Side-chain swaps in a minibinder against a Microbacterium DUF427 domain-containing protein

Target sequence: MQAVFEGTVIANADDADVVVVEGDRYFPPTSITEGVLQAGSTSDSPSGQGERQSYAIRVGEQDHEDLAWAHLHPSAEAVERAGVDFSGYVAFAPAVTVREGVVPQEGALP

Starting binder: SIYSFSESYSPEDRASGRILADLLVAQAEHLVFVDGSLAQIRRFMRRLRRMRERGRRPARRQVAERILELVERLLREAMQ

A model of the two together, with the target as the first chain:
Amino acid sequence: MQAVFEGTVIANADDADVVVVEGDRYFPPTSITEGVLQAGSTSDSPSGQGERQSYAIRVGEQDHEDLAWAHLHPSAEAVERAGVDFSGYVAFAPAVTVREGVVPQEGALP
Amino acid sequence: SIYSFSESYSPEDRASGRILADLLVAQAEHLVFVDGSLAQIRRFMRRLRRMRERGRRPARRQVAERILELVERLLREAMQ
């Protein structure tokens, strides 16, 4: 499963390693393209999954604010609903295209 | 410290490494103390070993090594 923003693969993981929580796909932090995640402005208000930390996405030389987030301490209820621990997993805003299939691409880690 | 990097690393590498460390510490602690699945812990450690061996930036490789050490310590503590 790949996340793509402005023609750049920003995450690439096996479909089985991606967790779906309330319609959003959460990628393991190890699957994020090196150098993409940048410091966000502030943590957002709590969602149904607990408080989230926002990040910018760097593509080229530009940072794009608030396109990624993670839950460092997801609620026990959210973990139970998801059926897997997604602490530290990264989800993306709708401007990021998520597509199924795992085929190593140029710049992807093995 | 997991968040400490050499000043010889670029500011961007250090900042990226701190973000990655935050995400991985959260995942490691939750896996060991809350979720407890051995299969998930093994998979997490395999990803970390790959990141240590193949990361292009020194901060990323260092974070991978330090998180592997953290997981080993947490597992030791959980077995006591």

The structures and binding effects here were all computed, and would need confirming by experiment.

1. Scored p.Leu24Arg, p.Ala26Ser and p.Arg50Lys against the starting binder. Predicted verdict: a large loss. In helix 1, Leu24 had rested on target Pro29 and Ala26 on target Leu72, while Arg50 in helix 2 had no regular partner. The variant could not be placed reliably. Making two nonpolar contacts polar was a plausible cause, and the starting binder remained the current lead.

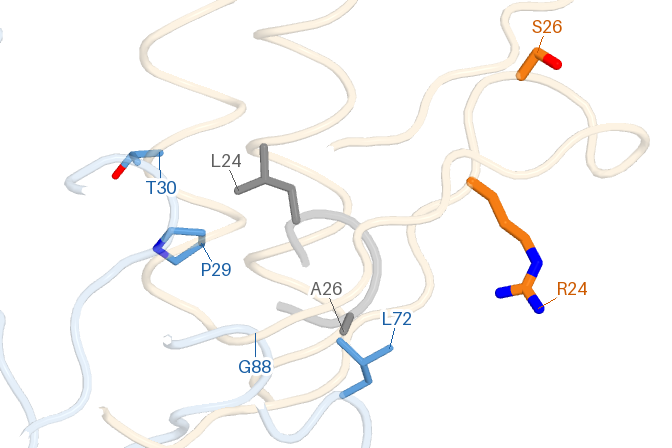
The p.Ala26Ser and p.Leu24Arg swaps overlaid on the earlier pose near target Pro29 and Leu72, with old side chains gray, new ones orange and target residues blue. Each close-up shows one of several predicted models, with close polar atoms joined by dashes; only those that persist from model to model count as bonds in the text.

2. The p.Arg43Asn variant showed essentially unchanged predicted binding and was not kept. This helix 2 position traded a salt bridge to target Asp17 for a hydrogen bond, and binder Leu20 lost contact with target Pro29. A neutral donor apparently served about as well as a charge here.

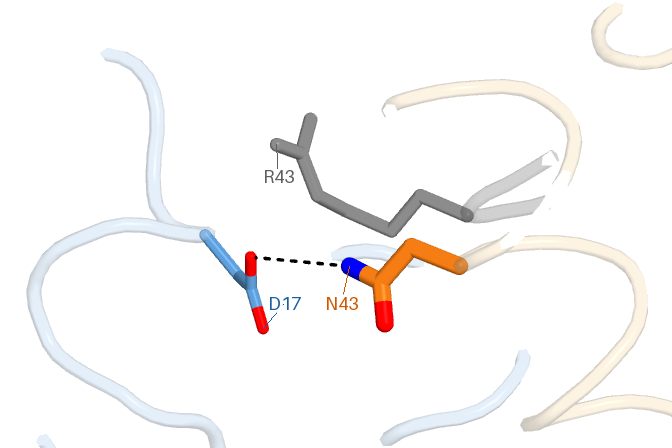
The p.Arg43Asn swap beside target Asp17.

3. With p.Arg57Ser and p.Arg60Ile, affinity was estimated to be close to that of the current lead, which stayed in place. Binder loop position 57 stopped packing against target Glu34 but kept its backbone hydrogen bond there. In helix 3, Ile60 still lay against Glu34, although it could not reproduce arginine's hydrogen bond to the target's Thr30 backbone.

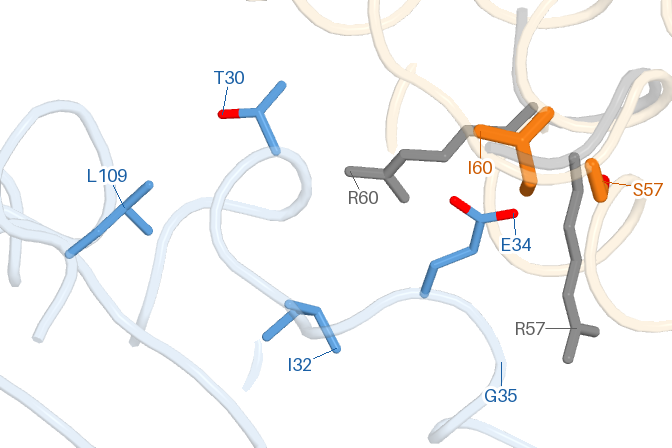
The p.Arg60Ile and p.Arg57Ser swaps near target Thr30 and Glu34.

4. Relative to the current lead, p.Arg54Met with p.Arg60Lys seemed to disfavor complex formation in the model. Met54 in helix 2 only grazed target Gly107, where arginine had no stable contact. Binder Lys60 engaged target Glu34 through packing and a backbone hydrogen bond, but the bond to Thr30 was gone. Design 3 had tolerated that loss, so it was not a sufficient explanation.

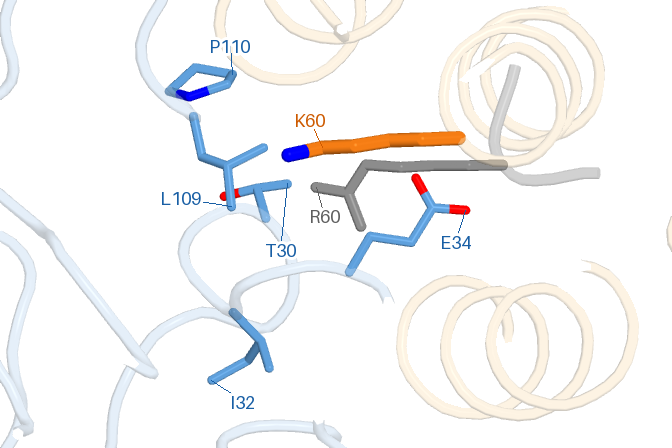
The p.Arg60Lys swap near target Thr30, Ile32 and Glu34.

5. Consider p.Ala39Asp with p.Arg66Lys, which tended to leave predicted binding alone. These positions, in helices 2 and 3 respectively, made no lasting contact with the target before or after. Neither swap was carried forward.

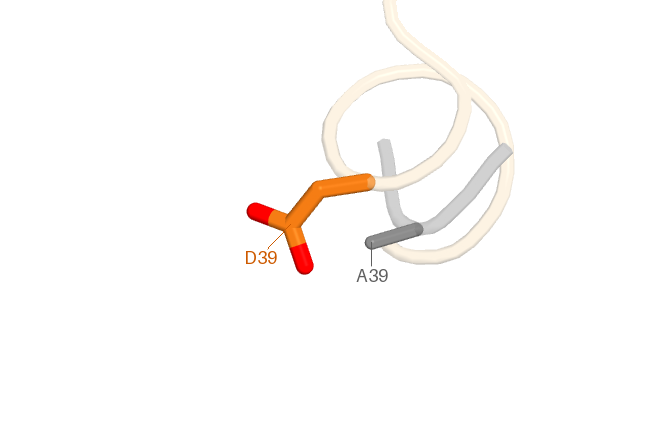
The p.Ala39Asp swap, with no target residue close enough to draw.

6. Scored p.Gln40Phe and p.Arg47Phe, both in helix 2. Predicted verdict: a loss. Arg47 had lain against target Asp17 and Thr30 and formed a salt bridge with the aspartate, whereas Phe47 kept only Thr30. Previously unengaged, binder position 40 now just brushed target Val84. The rings probably offered too little packing to replace a polar interaction.

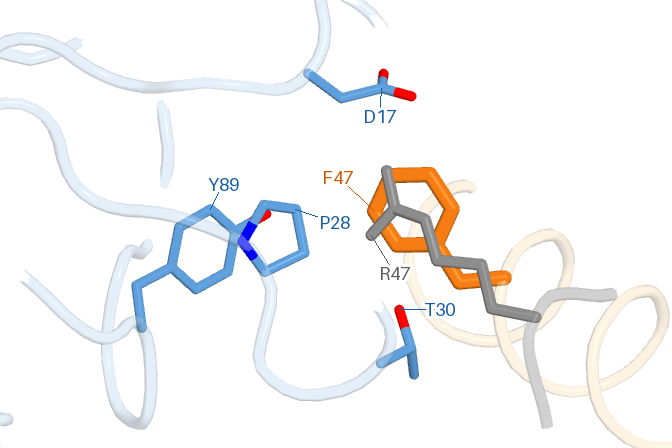
The p.Arg47Phe swap near target Asp17 and Thr30.

7. The variant with p.Asp22Leu and p.Arg47Asp showed much poorer predicted binding, and no dependable pose emerged. Asp22 in helix 1 had only skimmed target Leu72, while binder Arg47 had paired with target Asp17. Putting an acid opposite that acid likely caused repulsion, though the swaps were not tested separately.

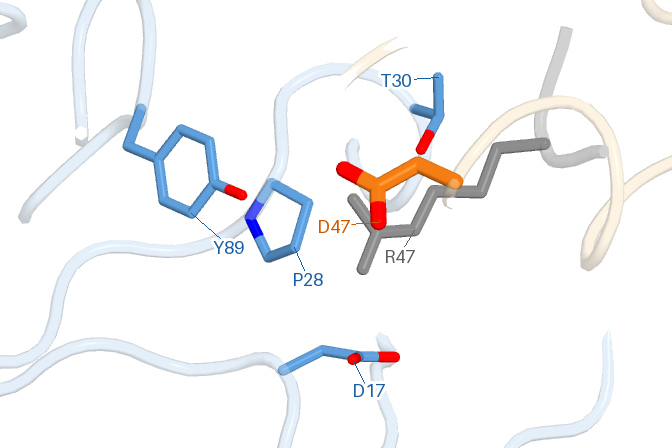
The p.Arg47Asp swap with target Asp17, Pro28, Thr30 and Tyr89.

8. With p.Asp22Tyr and p.Arg50Met, affinity was estimated to be far lower than that of the current lead. Binder Asp22 had been marginal at target Leu72, and Arg50 had no consistent partner. The variant's placement was uncertain, and those sparse contacts did not explain the drop.

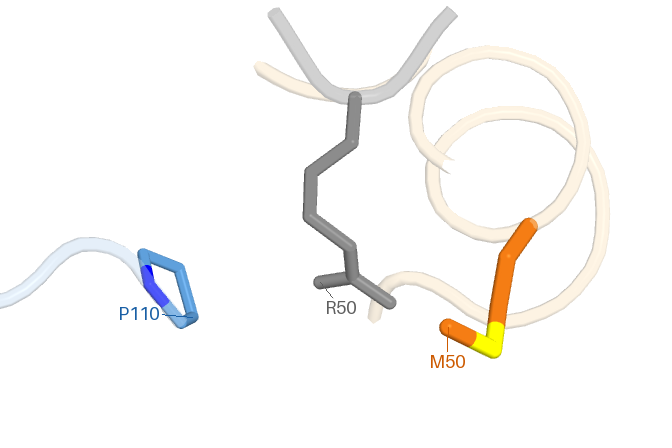
The p.Arg50Met swap overlaid on the earlier pose near target Pro110.

9. Relative to the current lead, p.His30Arg, p.Arg47Gln and p.Val71Thr together seemed to favor complex formation in the model. In helix 1, histidine had hydrogen-bonded to target Asp85 and packed against it and Ser87. Arg30 kept the packing, formed a salt bridge with Asp85 and reached the target's Pro74 backbone with a hydrogen bond. Binder Gln47 gave up the salt bridge to target Asp17 but hydrogen-bonded to Thr30, and position 71 in helix 3 stayed out of contact. Arginine's reach and charge may have helped, but this design isolated no single swap. All three entered the current lead.

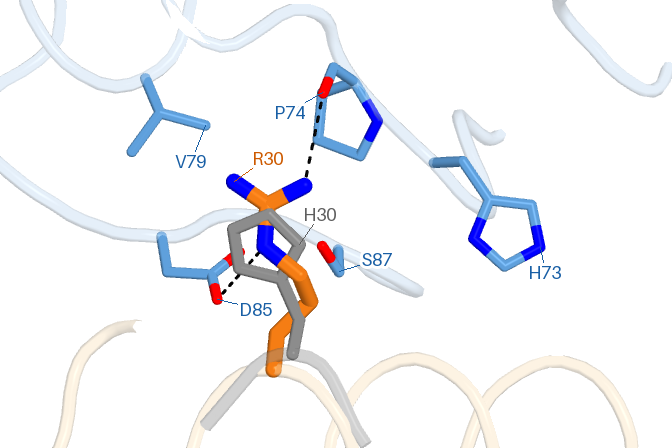
The p.His30Arg swap near target Pro74, Asp85 and Ser87.

10. Consider p.Tyr9Ala with p.Gln40Asn, which tended to improve predicted binding. Loop position 9 had no regular contact in either form, and shortening position 40 removed a faint touch on target Val84. Elsewhere, binder Ser16 settled against target Gly35 and hydrogen-bonded to the Leu37 backbone, while binder Glu12 exchanged a salt bridge with target Arg58 for a backbone hydrogen bond to Gln38. Binder Leu23 and Ala26 left target Gly88 and Leu72, respectively. The benefit looked indirect, perhaps a reseating of helix 1, and both swaps were kept.

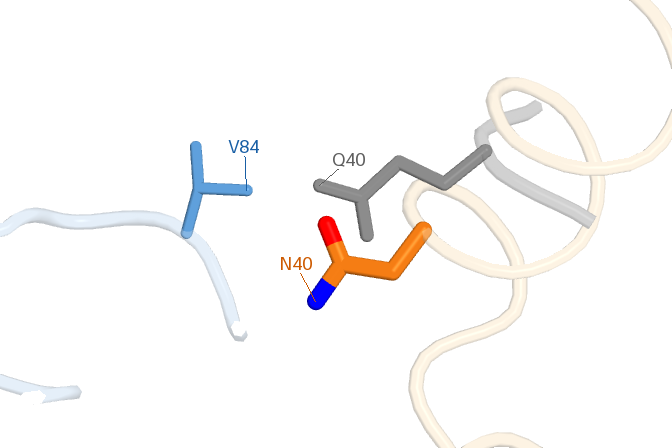
The p.Gln40Asn swap beside target Val84.

11. Scored p.Leu23Met, p.Arg46Asn and p.Met51Glu. Predicted verdict: a large loss. Met23 in helix 1 retained leucine's contacts with target Pro29 and Tyr55 and added Leu37, Gly88 and Val90. In helix 2, however, Asn46 lost the salt bridge to target Asp17, and Glu51 scarcely reached target Thr30, where methionine had packed. Either the helix 2 losses dominated or the broader contact at 23 was no better a fit.

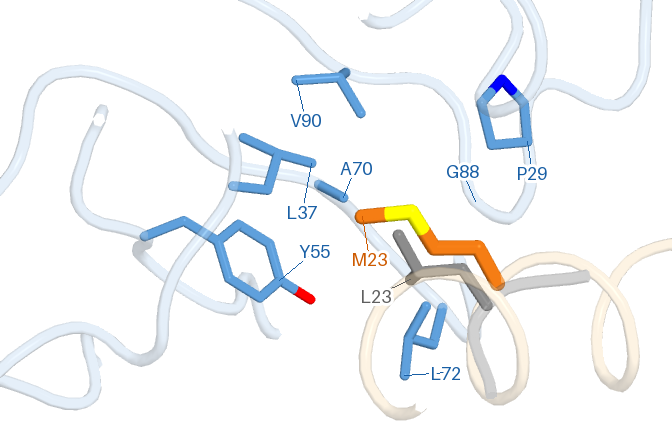
The p.Leu23Met swap among target Pro29, Leu37, Tyr55, Gly88 and Val90.

12. The p.Ser16Thr variant showed poorer predicted binding. Serine in helix 1 had fitted against target Gly35 and hydrogen-bonded to the Leu37 backbone, whereas threonine only grazed that stretch. Binder Glu12 also lost its bond to target Gln38. Both side chains carry a hydroxyl, so the extra methyl group probably hindered a close approach.

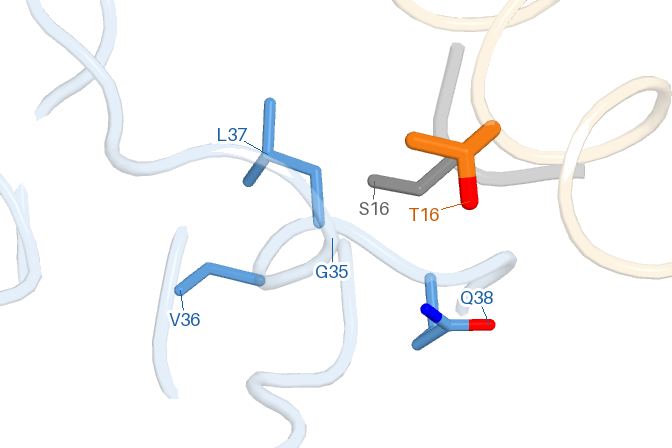
The p.Ser16Thr swap alongside target Gly35, Leu37 and Gln38.

13. The p.Arg30Tyr variant's affinity was estimated to be far lower than that of the current lead. Tyrosine packed against target Val79, Asp85 and Ser87, but lacked arginine's salt bridge to Asp85 and its hydrogen bond to the Pro74 backbone. This single swap suggested that bulk could not stand in for a positive charge and well-placed donors.

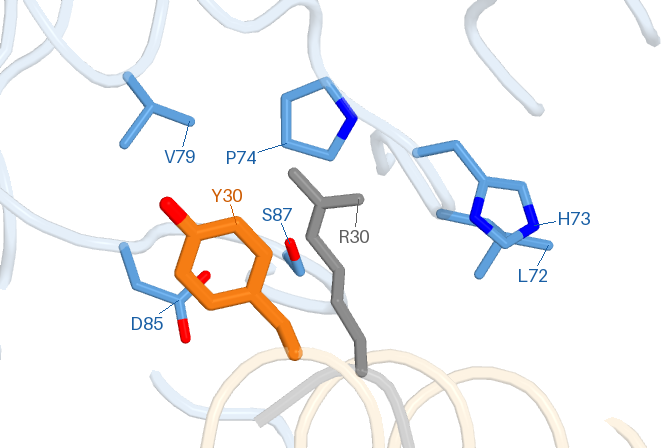
The p.Arg30Tyr swap near target Pro74, Val79, Asp85 and Ser87.

14. Relative to the current lead, p.Arg60His seemed to strongly disfavor complex formation in the model. By now binder Arg60 hydrogen-bonded to the target backbone at both Thr30 and Ile32. Histidine kept only the packing on Glu34, presumably being too short to reach those carbonyls. The salt bridge from binder Arg46 to target Asp17 also disappeared.

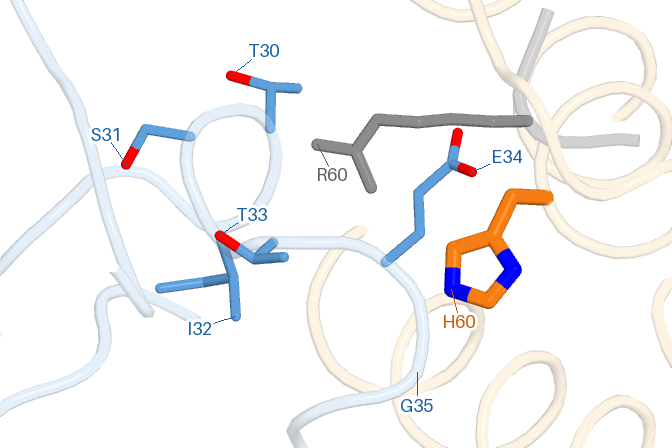
The p.Arg60His swap near target Thr30, Ile32 and Glu34.

15. Consider p.Arg60Ile, which tended to worsen predicted binding sharply. Isoleucine stayed against target Glu34 but had no side-chain donor for Thr30 or Ile32. The same swap had been tolerated in design 3, where it came with p.Arg57Ser and arginine had made only the Thr30 bond. Its cost therefore appeared to depend on the rest of the binder.

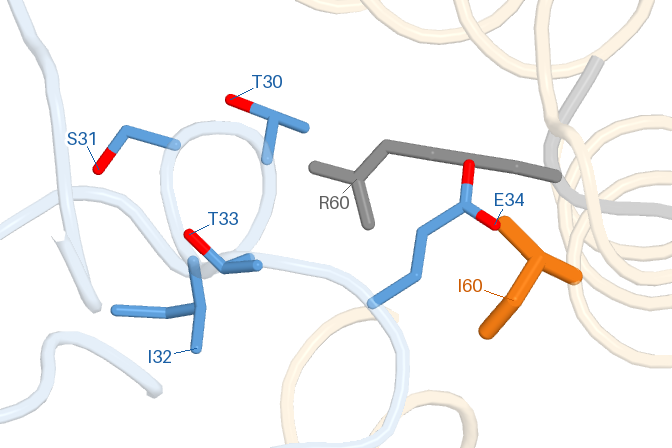
The p.Arg60Ile swap beside target Thr30, Ile32 and Glu34.

16. Scored p.Gln47Asn. Predicted verdict: a loss. In the current lead, Gln47 lay across target Asp17, Pro28 and Thr30, while asparagine reached only Thr30. Binder Gln27 also lost its hydrogen bond to the target's Ser87 backbone. With the same amide on a chain one methylene shorter, reach was the likely problem.

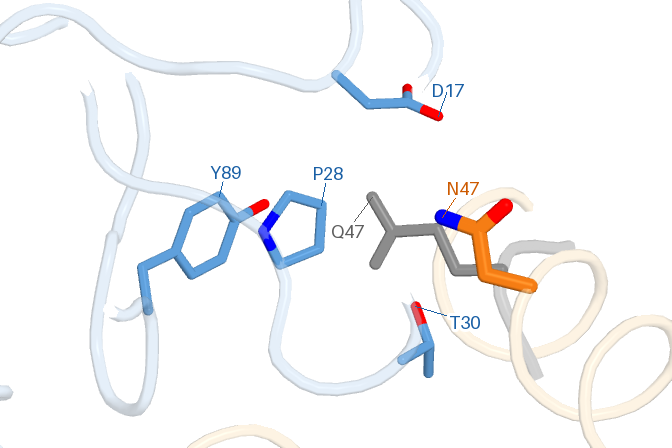
The p.Gln47Asn swap near target Asp17, Pro28 and Thr30.

17. The p.Glu7Ser variant showed better predicted binding and became the current lead. Neither residue at this loop position made a lasting target contact. Elsewhere, binder Asn40 gained packing against target Asp85 and a hydrogen bond to its backbone, while binder Leu48 left target Thr30. Removing an acid may have suited this acidic target, but local contacts did not explain the gain.

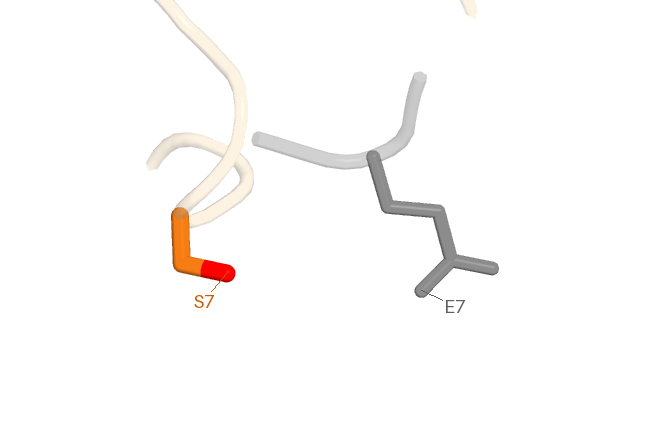
The p.Glu7Ser swap with the old binder overlaid on the new pose and no target residue close enough to draw.

Design 17 was the best overall, carrying p.Glu7Ser, p.Tyr9Ala, p.His30Arg, p.Gln40Asn, p.Arg47Gln and p.Val71Thr. It was predicted to bind far better than the starting binder, with a confidently modelled interface.

Final binder: SIYSFSSSASPEDRASGRILADLLVAQAERLVFVDGSLANIRRFMRQLRRMRERGRRPARRQVAERILELTERLLREAMQ

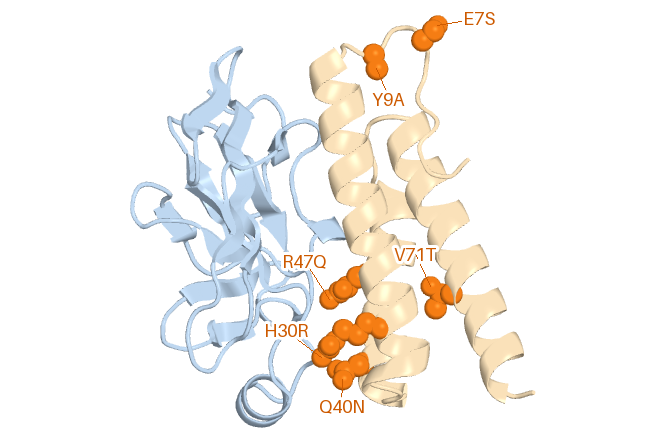
The final complex, with the target pale blue, the binder pale orange and side chains that differ from the start as orange spheres.

Overall, the predictions favored a nonpolar face on helix 1, with binder Ile19, Leu20, Leu23 and Leu24 covering the target patch formed by Pro29, Leu37 and Tyr55. Around it, single swaps supported four binder choices: a small serine at 16 against the target's Leu37 backbone, arginine at 30 for target Asp85, glutamine rather than asparagine at 47 to span target Asp17, Pro28 and Thr30, and arginine at 60 for the target's Thr30 and Ile32 carbonyls. In the final model, binder Arg46 and Arg50 also paired with target Asp17, and Arg50 with Asp14.

The predictions argued against threonine at 16, tyrosine at 30, and histidine or isoleucine at 60 once both backbone bonds had formed. Less certainly, because the swaps came in groups, they disfavored polar replacements at 24 and 26, an acid or aromatic ring at 47, and making helix 2 less positive at 46, 50 or 51. They also rewarded some swaps with little or no direct target contact, including smaller residues in the binder's N-terminal loop.